The target is an AraC family transcriptional regulator.

Target sequence: MAYKLKEVTMRTNNSNEGIKMISEMWEDIASGKLPLLFDSEHIFQQGISPISKYSNYSSDENGDYDLTMMSVSADFFQEMDIKVSKGLYKKYDEKDENGEIGACTRKAWEKVWHEQKIGDIKRTFTEDYESTVPGKYTKDGKPHCYLYIAIK

Starting minibinder sequence: DDDDEDPPLYFLRELDEEAEAANASKDPEVRRRRQKKLAKKIRKILKEHMEAQLTRASFARRGGGGGLLQ

The two are predicted to dock like this:
Amino acid sequence: MAYKLKEVTMRTNNSNEGIKMISEMWEDIASGKLPLLFDSEHIFQQGISPISKYSNYSSDENGDYDLTMMSVSADFFQEMDIKVSKGLYKKYDEKDENGEIGACTRKAWEKVWHEQKIGDIKRTFTEDYESTVPGKYTKDGKPHCYLYIAIK
Amino acid sequence: DDDDEDPPLYFLRELDEEAEAANASKDPEVRRRRQKKLAKKIRKILKEHMEAQLTRASFARRGGGGGLLQ
Repeated sequence: MAYKLKEVTMRTNNSNEGIKMISEMWEDIASGKLPLLFDSEHIFQQGISPISKYSNYSSDENGDYDLTMMSVSADFFQEMDIKVSKGLYKKYDEKDENGEIGACTRKAWEKVWHEQKIGDIKRTFTEDYESTVPGKYTKDGKPHCYLYIAIK
Repeated sequence: DDDDEDPPLYFLRELDEEAEAANASKDPEVRRRRQKKLAKKIRKILKEHMEAQLTRASFARRGGGGGLLQ
């Protein structure tokens, strides 16, 4: 393996200040100022994909949490699907017929938060994962937001 | 794909093929150009993940979620 996406973690929250921190950090990554995303002068590692992790919650989404951009292999998703089958995680999969990734994200999290509110799920607030996949890379040609939400 | 479960990240195969082609290039100039093109594609994909993180955070802040904000 010659190329590897470096794991990047920040402590943030969903306030205006927290959102600005997220925007500024990813702006540096997207522009190439922060070369931790890949080794552009070496061999790229095959079979990896970026994923977002939400972890180390001080409480829930109303408090502080760690936000991580990391890389995973197909084995990670297989392991997560096992945890779903054991009742440790609930998997969400939301697509958008208009091709808008943001809509996928809103639908998926709206469903999580709705189910949380009405008691259909009880979250542990330990580690939650988000995989955002553009339509070019999905079987149905639509963008998807996949969530793995830790539950009890 | 012979695996029963399709990974949610189909782009792995396309990126893998482009990475293999770039890695195998004997001409240093061709290799550099292919690597640069692949890096640009990866940054574009990562930008979509970053935008999703921002979308989620903004939605949570505005009270879009049932248990987050009133």

The structures and binding effects described here, however plausible, are computed rather than measured.

The first round tests I45L/M50W, both in the binder's second helix. I45 rests against target P50 and Y137, and M50 against target W26 and I29. The variant's predicted binding is weaker than that of the starting design, which remains the incumbent, the best design so far. The model cannot place the variant reliably. Tryptophan may be too bulky for the space that a flexible methionine fills, but either mutation could be responsible.

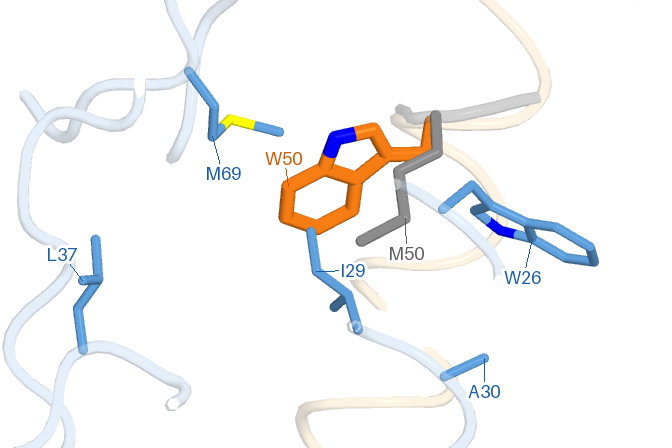
M50W is shown near target W26, I29 and L37, with the old side chain in gray, the new one in orange and target residues in blue. In every panel, a dashed line is a polar contact in that particular model; the description keeps to bonds found in a majority of the models.

Round two tries A52H, at a second-helix alanine that touches target T132. Under this mutation, predicted binding is far worse, and the incumbent stands. No dependable bound structure emerges. A plausible explanation is that the helix lies close to the target here, leaving room for a methyl group but not an imidazole ring.

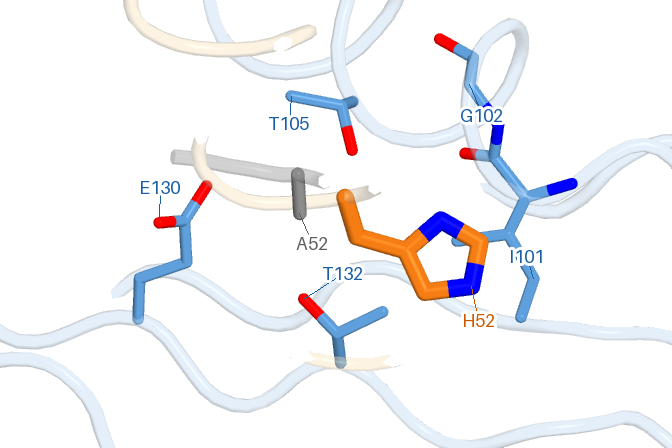
A52H is laid onto the earlier design's pose, beside target I101, T105 and T132.

Round three makes F59Y farther along the same helix, where the phenylalanine lies against target R106, E110 and W113. Introduced into the incumbent, F59Y produces no net change in predicted binding and is not kept. Of those partners the tyrosine retains only W113, while binder I42 gains contact with target F38. The added hydroxyl appears to be tolerated without offering an advantage.

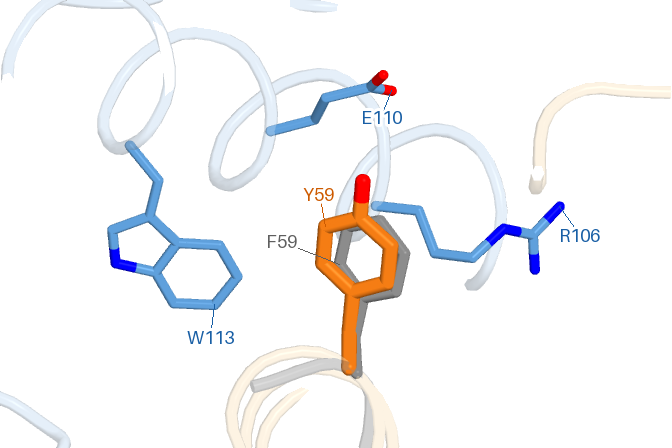
F59Y is shown with target R106, E110 and W113.

Round four tests A57V, at a second-helix position facing target I19. With the incumbent as the baseline, it lowers predicted affinity, so alanine stays. The variant's placement on the target is uncertain. Valine branches close to the backbone and suits a helix less well than alanine, so crowding or a less stable helix could account for the loss.

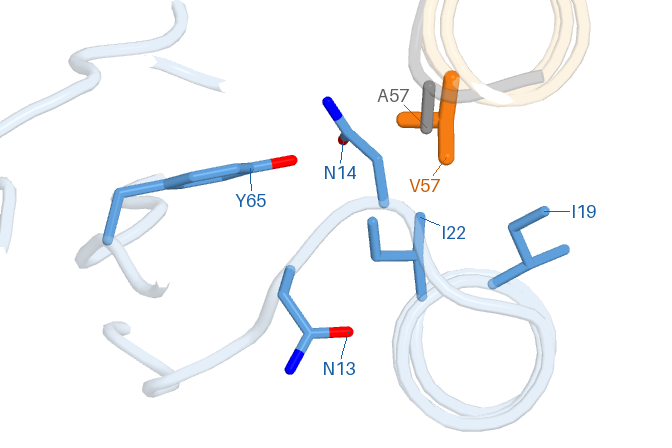
A57V is shown near target N14, I19 and I22.

Round five combines L9Q/H49Q. L9, in the binder's first helix, touches target S49 and F77. H49, in the second, contacts target P50, I51, M69 and T132 and hydrogen-bonds to the T132 backbone. As a result of the pair, predicted affinity increases, and this variant becomes the incumbent.

The binder shifts on the target. Q9 lies against target F77, S131 and Y146 and hydrogen-bonds to Y148, while Q49 preserves the bond to the target's T132 backbone and meets W26. Glutamine can lie along aromatic rings while offering its amide to polar partners, which may suit both sites. This round alone cannot divide the credit.

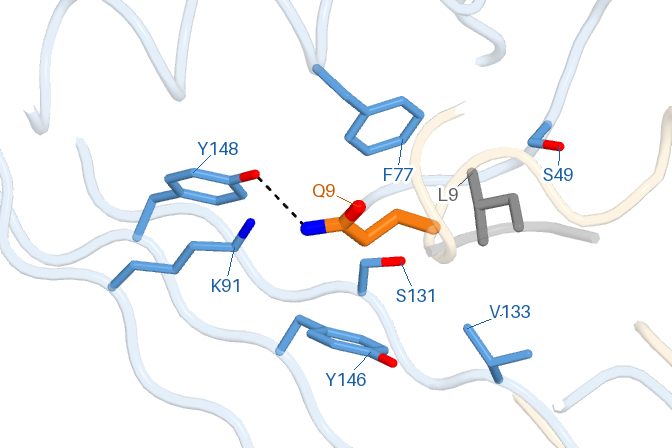
L9Q is shown among target F77, S131, Y146 and Y148.

Round six reverses a charge in the second helix with R56E. The arginine contacts target Y54, T105 and W109, hydrogen-bonds to Y54 and forms a salt bridge with E61. The variant's modelled binding is far weaker than the incumbent's, and R56 stays. No reliable complex is obtained. Glutamate would replace attraction to target E61 with repulsion, and its shorter chain probably covers the aromatic rings less well.

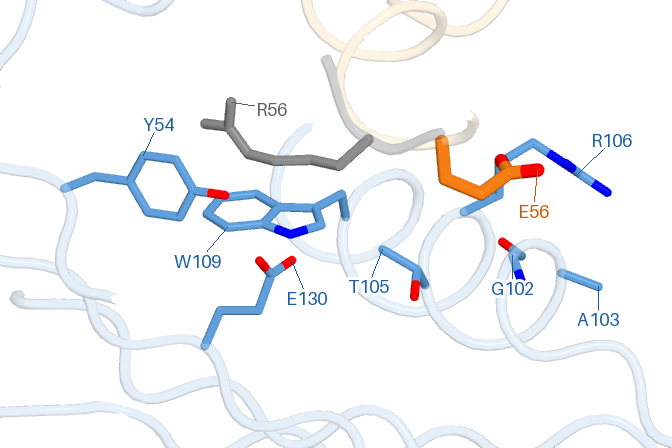
R56E is laid onto the earlier design's pose, near target Y54, T105 and W109.

Round seven places G66P in the loop after the second helix, where the glycine has no lasting contact with the target. Under G66P, predicted binding is better, and the mutation is carried forward. The proline settles against target D60 and W113. Its ring supplies nonpolar surface and restricts the backbone, which may reduce the cost of ordering a flexible tail on binding.

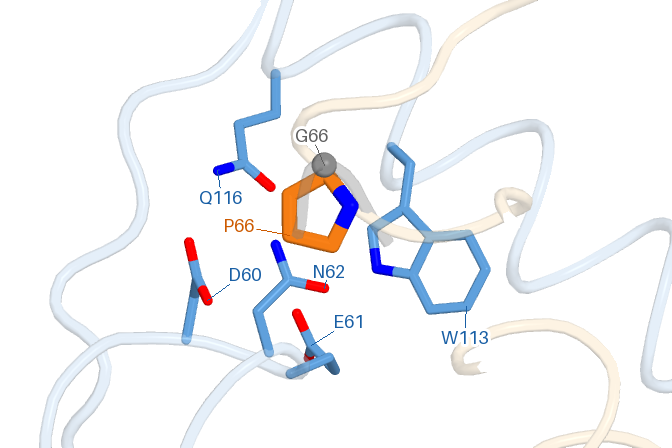
G66P is shown beside target D60, E61, N62 and W113.

Round eight tests L12K in the first helix. The leucine nestles among target L37, F44, S49 and P50, and its backbone hydrogen-bonds to S49. Introduced into the incumbent, L12K produces a large loss in predicted binding and is dropped. The lysine finds no stable partner, and binder Q9 loses contact with target S131 and Y146. Burying a charge in this largely hydrophobic patch is probably costly enough to disturb the helix around it.

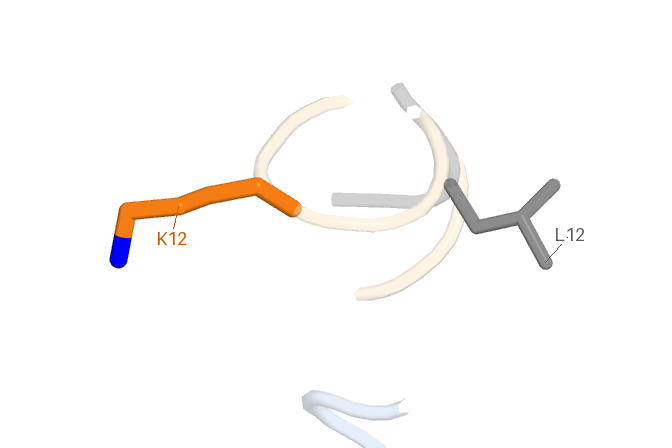
L12K is shown with the old binder laid onto the new pose, and no target residue near enough to draw.

Round nine shortens a second-helix side chain with R61A. The arginine runs along target N14, S15, N16 and I19 and hydrogen-bonds to N16. Relative to the incumbent, R61A keeps predicted affinity at baseline and is not adopted. Alanine reaches only target N14, while binder Q9 gains packing against target Y148. The arginine's contacts may be worth little once the cost of immobilizing and desolvating it is paid.

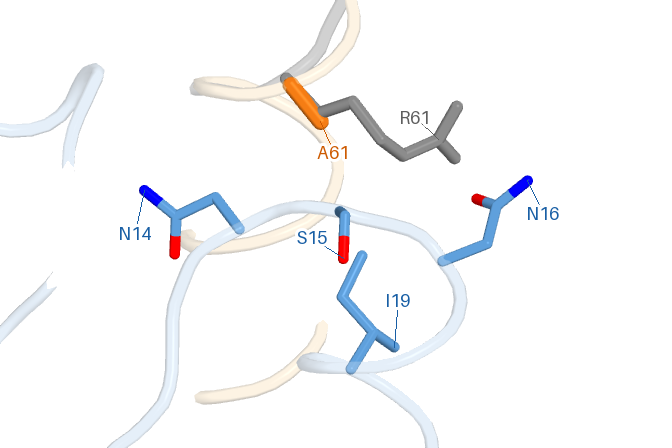
R61A is shown with target N14, S15, N16 and I19.

Round ten revisits F59Y in the current incumbent, where the phenylalanine still meets target R106, E110 and W113. Predicted affinity holds, and F59 stays. This time the tyrosine keeps all those partners and adds a hydrogen bond to target E110. That bond may merely replace bonds to water, so a new interaction need not mean a gain.

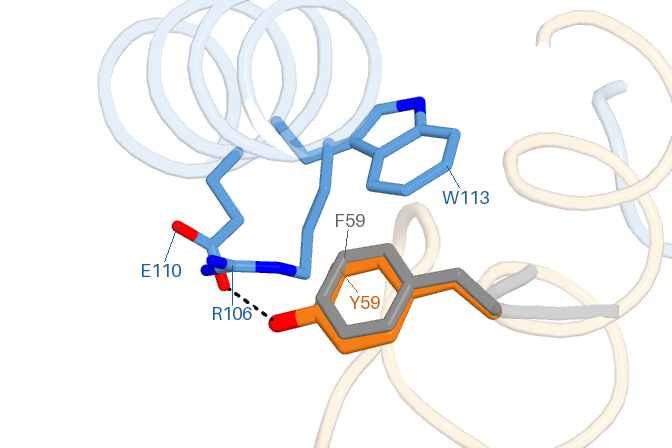
F59Y is shown against target R106, E110 and W113.

Round eleven tries A60I near the end of the second helix, where the alanine touches target N14 and W113. This variant's predicted binding is stronger than that of the incumbent, which it replaces. Isoleucine keeps those neighbors and also reaches target E61. Elsewhere, binder Q49 gains a hydrogen bond to target T132, and the binder's P66 backbone gains one to target N62. The larger hydrophobic side chain probably fills spare room beside the tryptophan and may help seat the following loop.

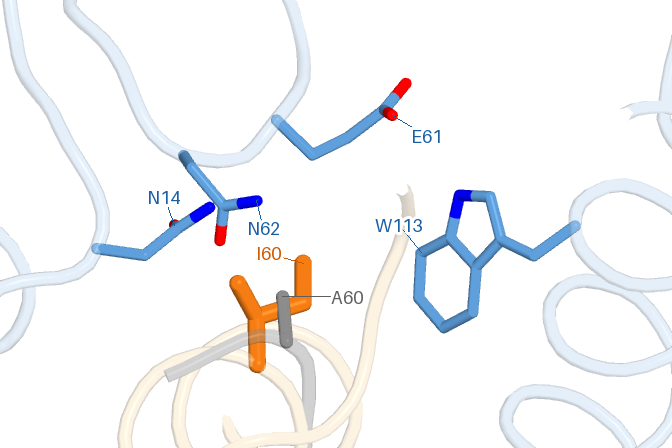
A60I is shown among target N14, E61, N62 and W113.

Round twelve pairs I45W/S58I in the second helix. I45 contacts target Y137, while S58 only grazes target I19. Under these mutations, computed binding is far worse, and neither is kept. The tryptophan meets target P50 and P134 instead of Y137, and I58 remains at the margin. First-helix contacts also rearrange, with binder Q9 losing target S131 and Y146. The bulky ring may push the binder out of position, although its effect cannot be separated from that of S58I.

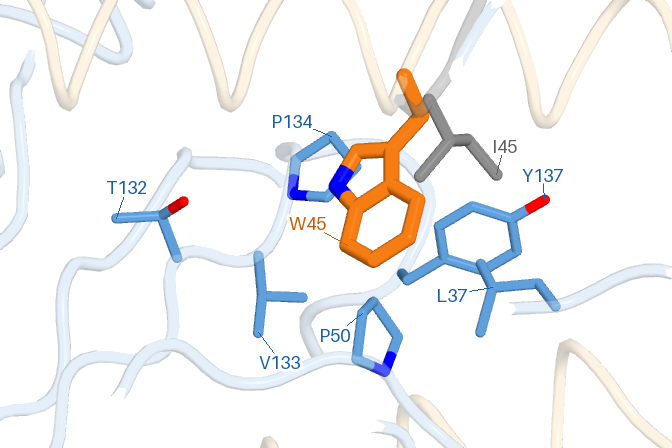
I45W is shown near target P50, P134 and Y137.

Round thirteen restores a starting residue with Q9L. The glutamine contacts target F77, S131, Y146 and Y148 and hydrogen-bonds to Y148. Introduced into the incumbent, Q9L produces a loss in predicted binding, so Q9 remains. Leucine keeps the same neighbors and makes a backbone hydrogen bond to target S49, but the bond to Y148 disappears, and binder F11 and L12 lose their backbone bonds to target S49. This suggests that glutamine contributes in its own right, perhaps because its amide helps position the first helix.

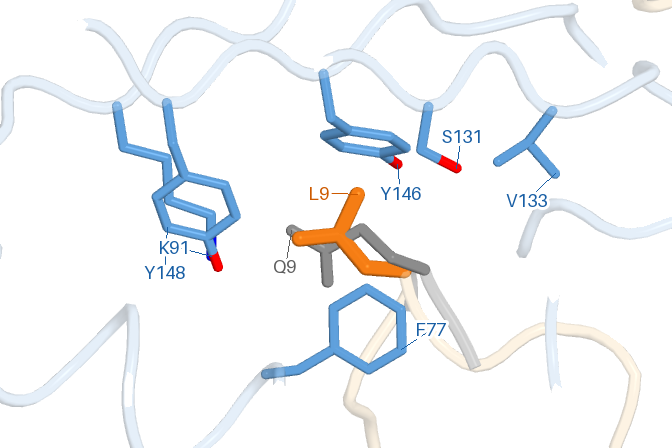
Q9L is shown with target F77, S131, Y146 and Y148.

Round fourteen tests E51S, at a second-helix glutamate that leans on target I101. With the incumbent as the baseline, predicted affinity is essentially unchanged, and E51 is retained. Serine makes no persistent contact. Nearby, binder Q53 gains a hydrogen bond to target E130 as binder Q49 loses one to target T132. Position 51 seems peripheral to the interface.

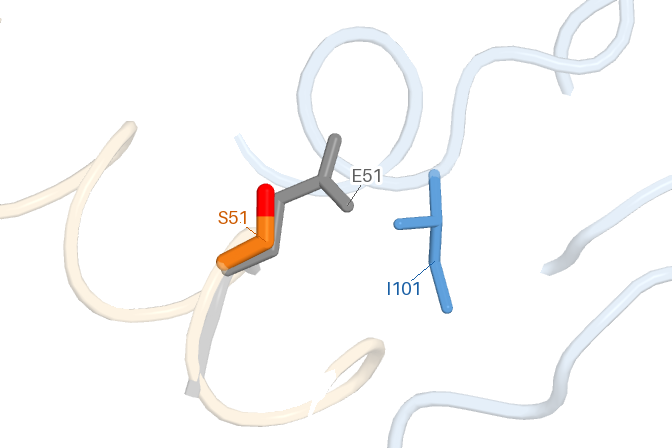
E51S is shown beside target I101.

Round fifteen makes Q9F, again replacing the glutamine that sits by target F77, S131 and Y146 and bonds to Y148. As a result, predicted affinity decreases, and the incumbent stands. Phenylalanine touches only target F77, and binder L12 again loses its contact with target L37 and its backbone bond to S49. With both leucine and phenylalanine falling short, the site appears to prefer a polar tip despite its aromatic lining.

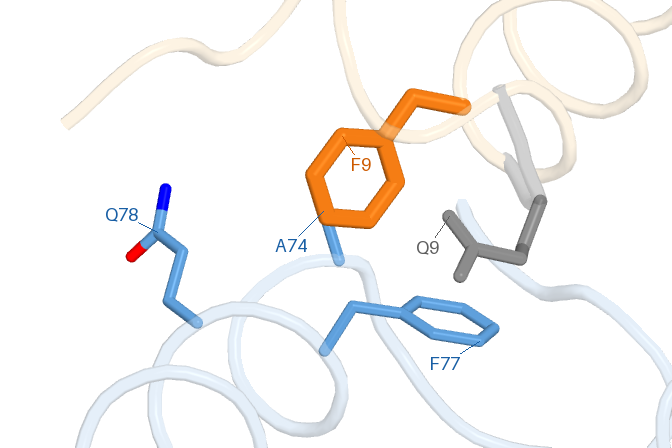
Q9F is shown near target A74, F77 and Q78, with the old binder laid onto the new pose.

Round sixteen tests Y10H in the first helix, where the tyrosine contacts target G47, I48, A74 and F77. The variant's modelled binding is stronger than the incumbent's, and it takes over. Histidine faces different partners, target T138 and K139. Binder D6 gains a salt bridge with target K91 and a hydrogen bond to Y146, though it also approaches the target's like-charged D81. Binder Q9 gives up target S131 and Y146. The benefit may come from resettling this whole end of the binder as much as from the histidine's own contacts.

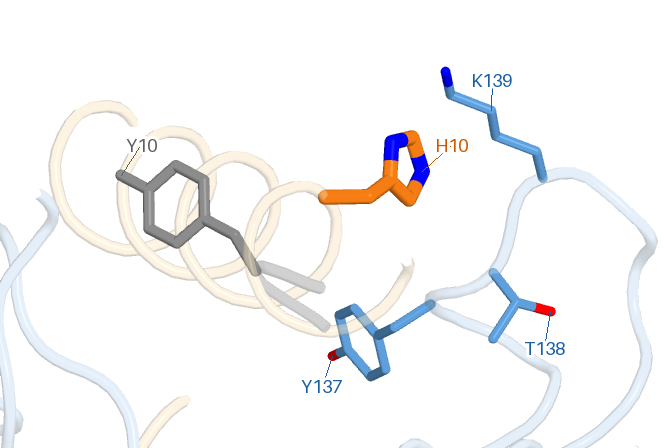
Y10H is shown by target Y137, T138 and K139, with the old binder laid onto the new pose.

Round seventeen tries E51Y, at a second-helix glutamate that now has no consistent target partner. Under E51Y, predicted binding is unaffected, and the mutation is set aside. The tyrosine reaches target I101, and binder Q53 gains a hydrogen bond to target E130. Since neither a small side chain nor a large one changes the outcome, position 51 probably contributes little.

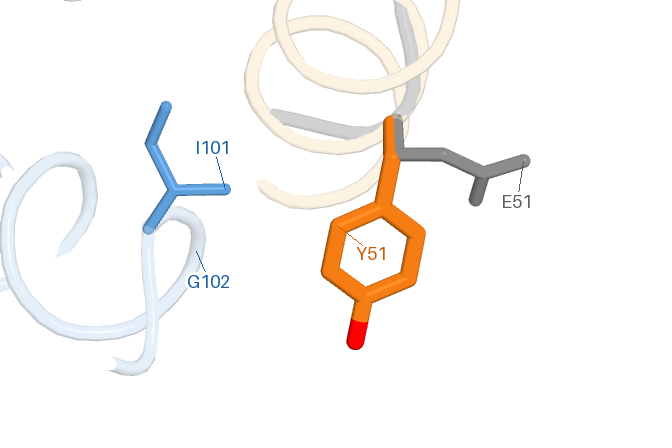
E51Y is shown beside target I101 and G102.

Round eighteen makes L54R, at a second-helix leucine lying against target I22 and S23. Introduced into the incumbent, it produces no net change in predicted binding, and L54 stays. The arginine hydrogen-bonds to target S23, while binder Q9 loses a hydrogen bond to target D81. A polar interaction may be compensating for lost packing, at a site open enough to water to tolerate a charge.

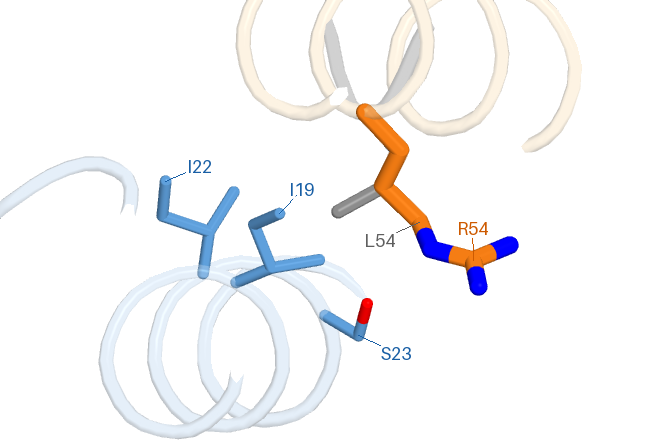
L54R is shown with target I19, I22 and S23.

The best design overall is the incumbent from round sixteen. It carries L9Q/Y10H/H49Q/A60I/G66P and is predicted to bind far better than the starting design, with a confidently modelled interface.

Final sequence: DDDDEDPPQHFLRELDEEAEAANASKDPEVRRRRQKKLAKKIRKILKEQMEAQLTRASFIRRGGGPGLLQ

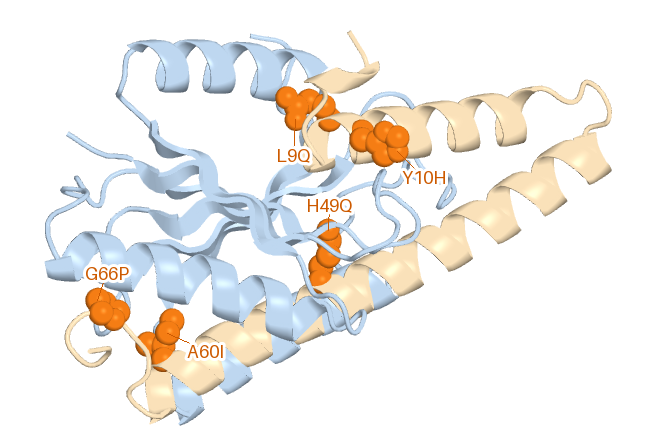
The whole final complex is shown with the target in pale blue, the binder in pale orange and the side chains that differ from the start as orange spheres.

The predictions favor a binder that engages this target with both helices and the trailing loop. On the first helix, they favor hydrophobic leucine over lysine at 12, hydrogen-bonding glutamine over leucine or phenylalanine at 9, and histidine over tyrosine at 10, near target T138 and K139.

On the second helix, they favor small residues at 52 and 57, arginine at 56 against target Y54 and W109, and the larger isoleucine at 60. Binder I60, an aromatic ring at 59 and proline at 66 all gather around target W113. Binder Q49 hydrogen-bonds to the target's T132 backbone, and binder Q53 to target W26, S52 and Y54, although neither position is tested alone. Binder positions 51, 54 and 61 accept the substitutions tried without predicted gain.

The changes to avoid, by these predictions, are a positive charge at binder position 12, a negative charge at 56 and extra bulk at 52 or 57. The pairs that put tryptophan at 45 or 50 are also disfavored, though the tryptophans cannot be blamed alone. Added bulk appears most useful beside target W113, where there seems to be room for it.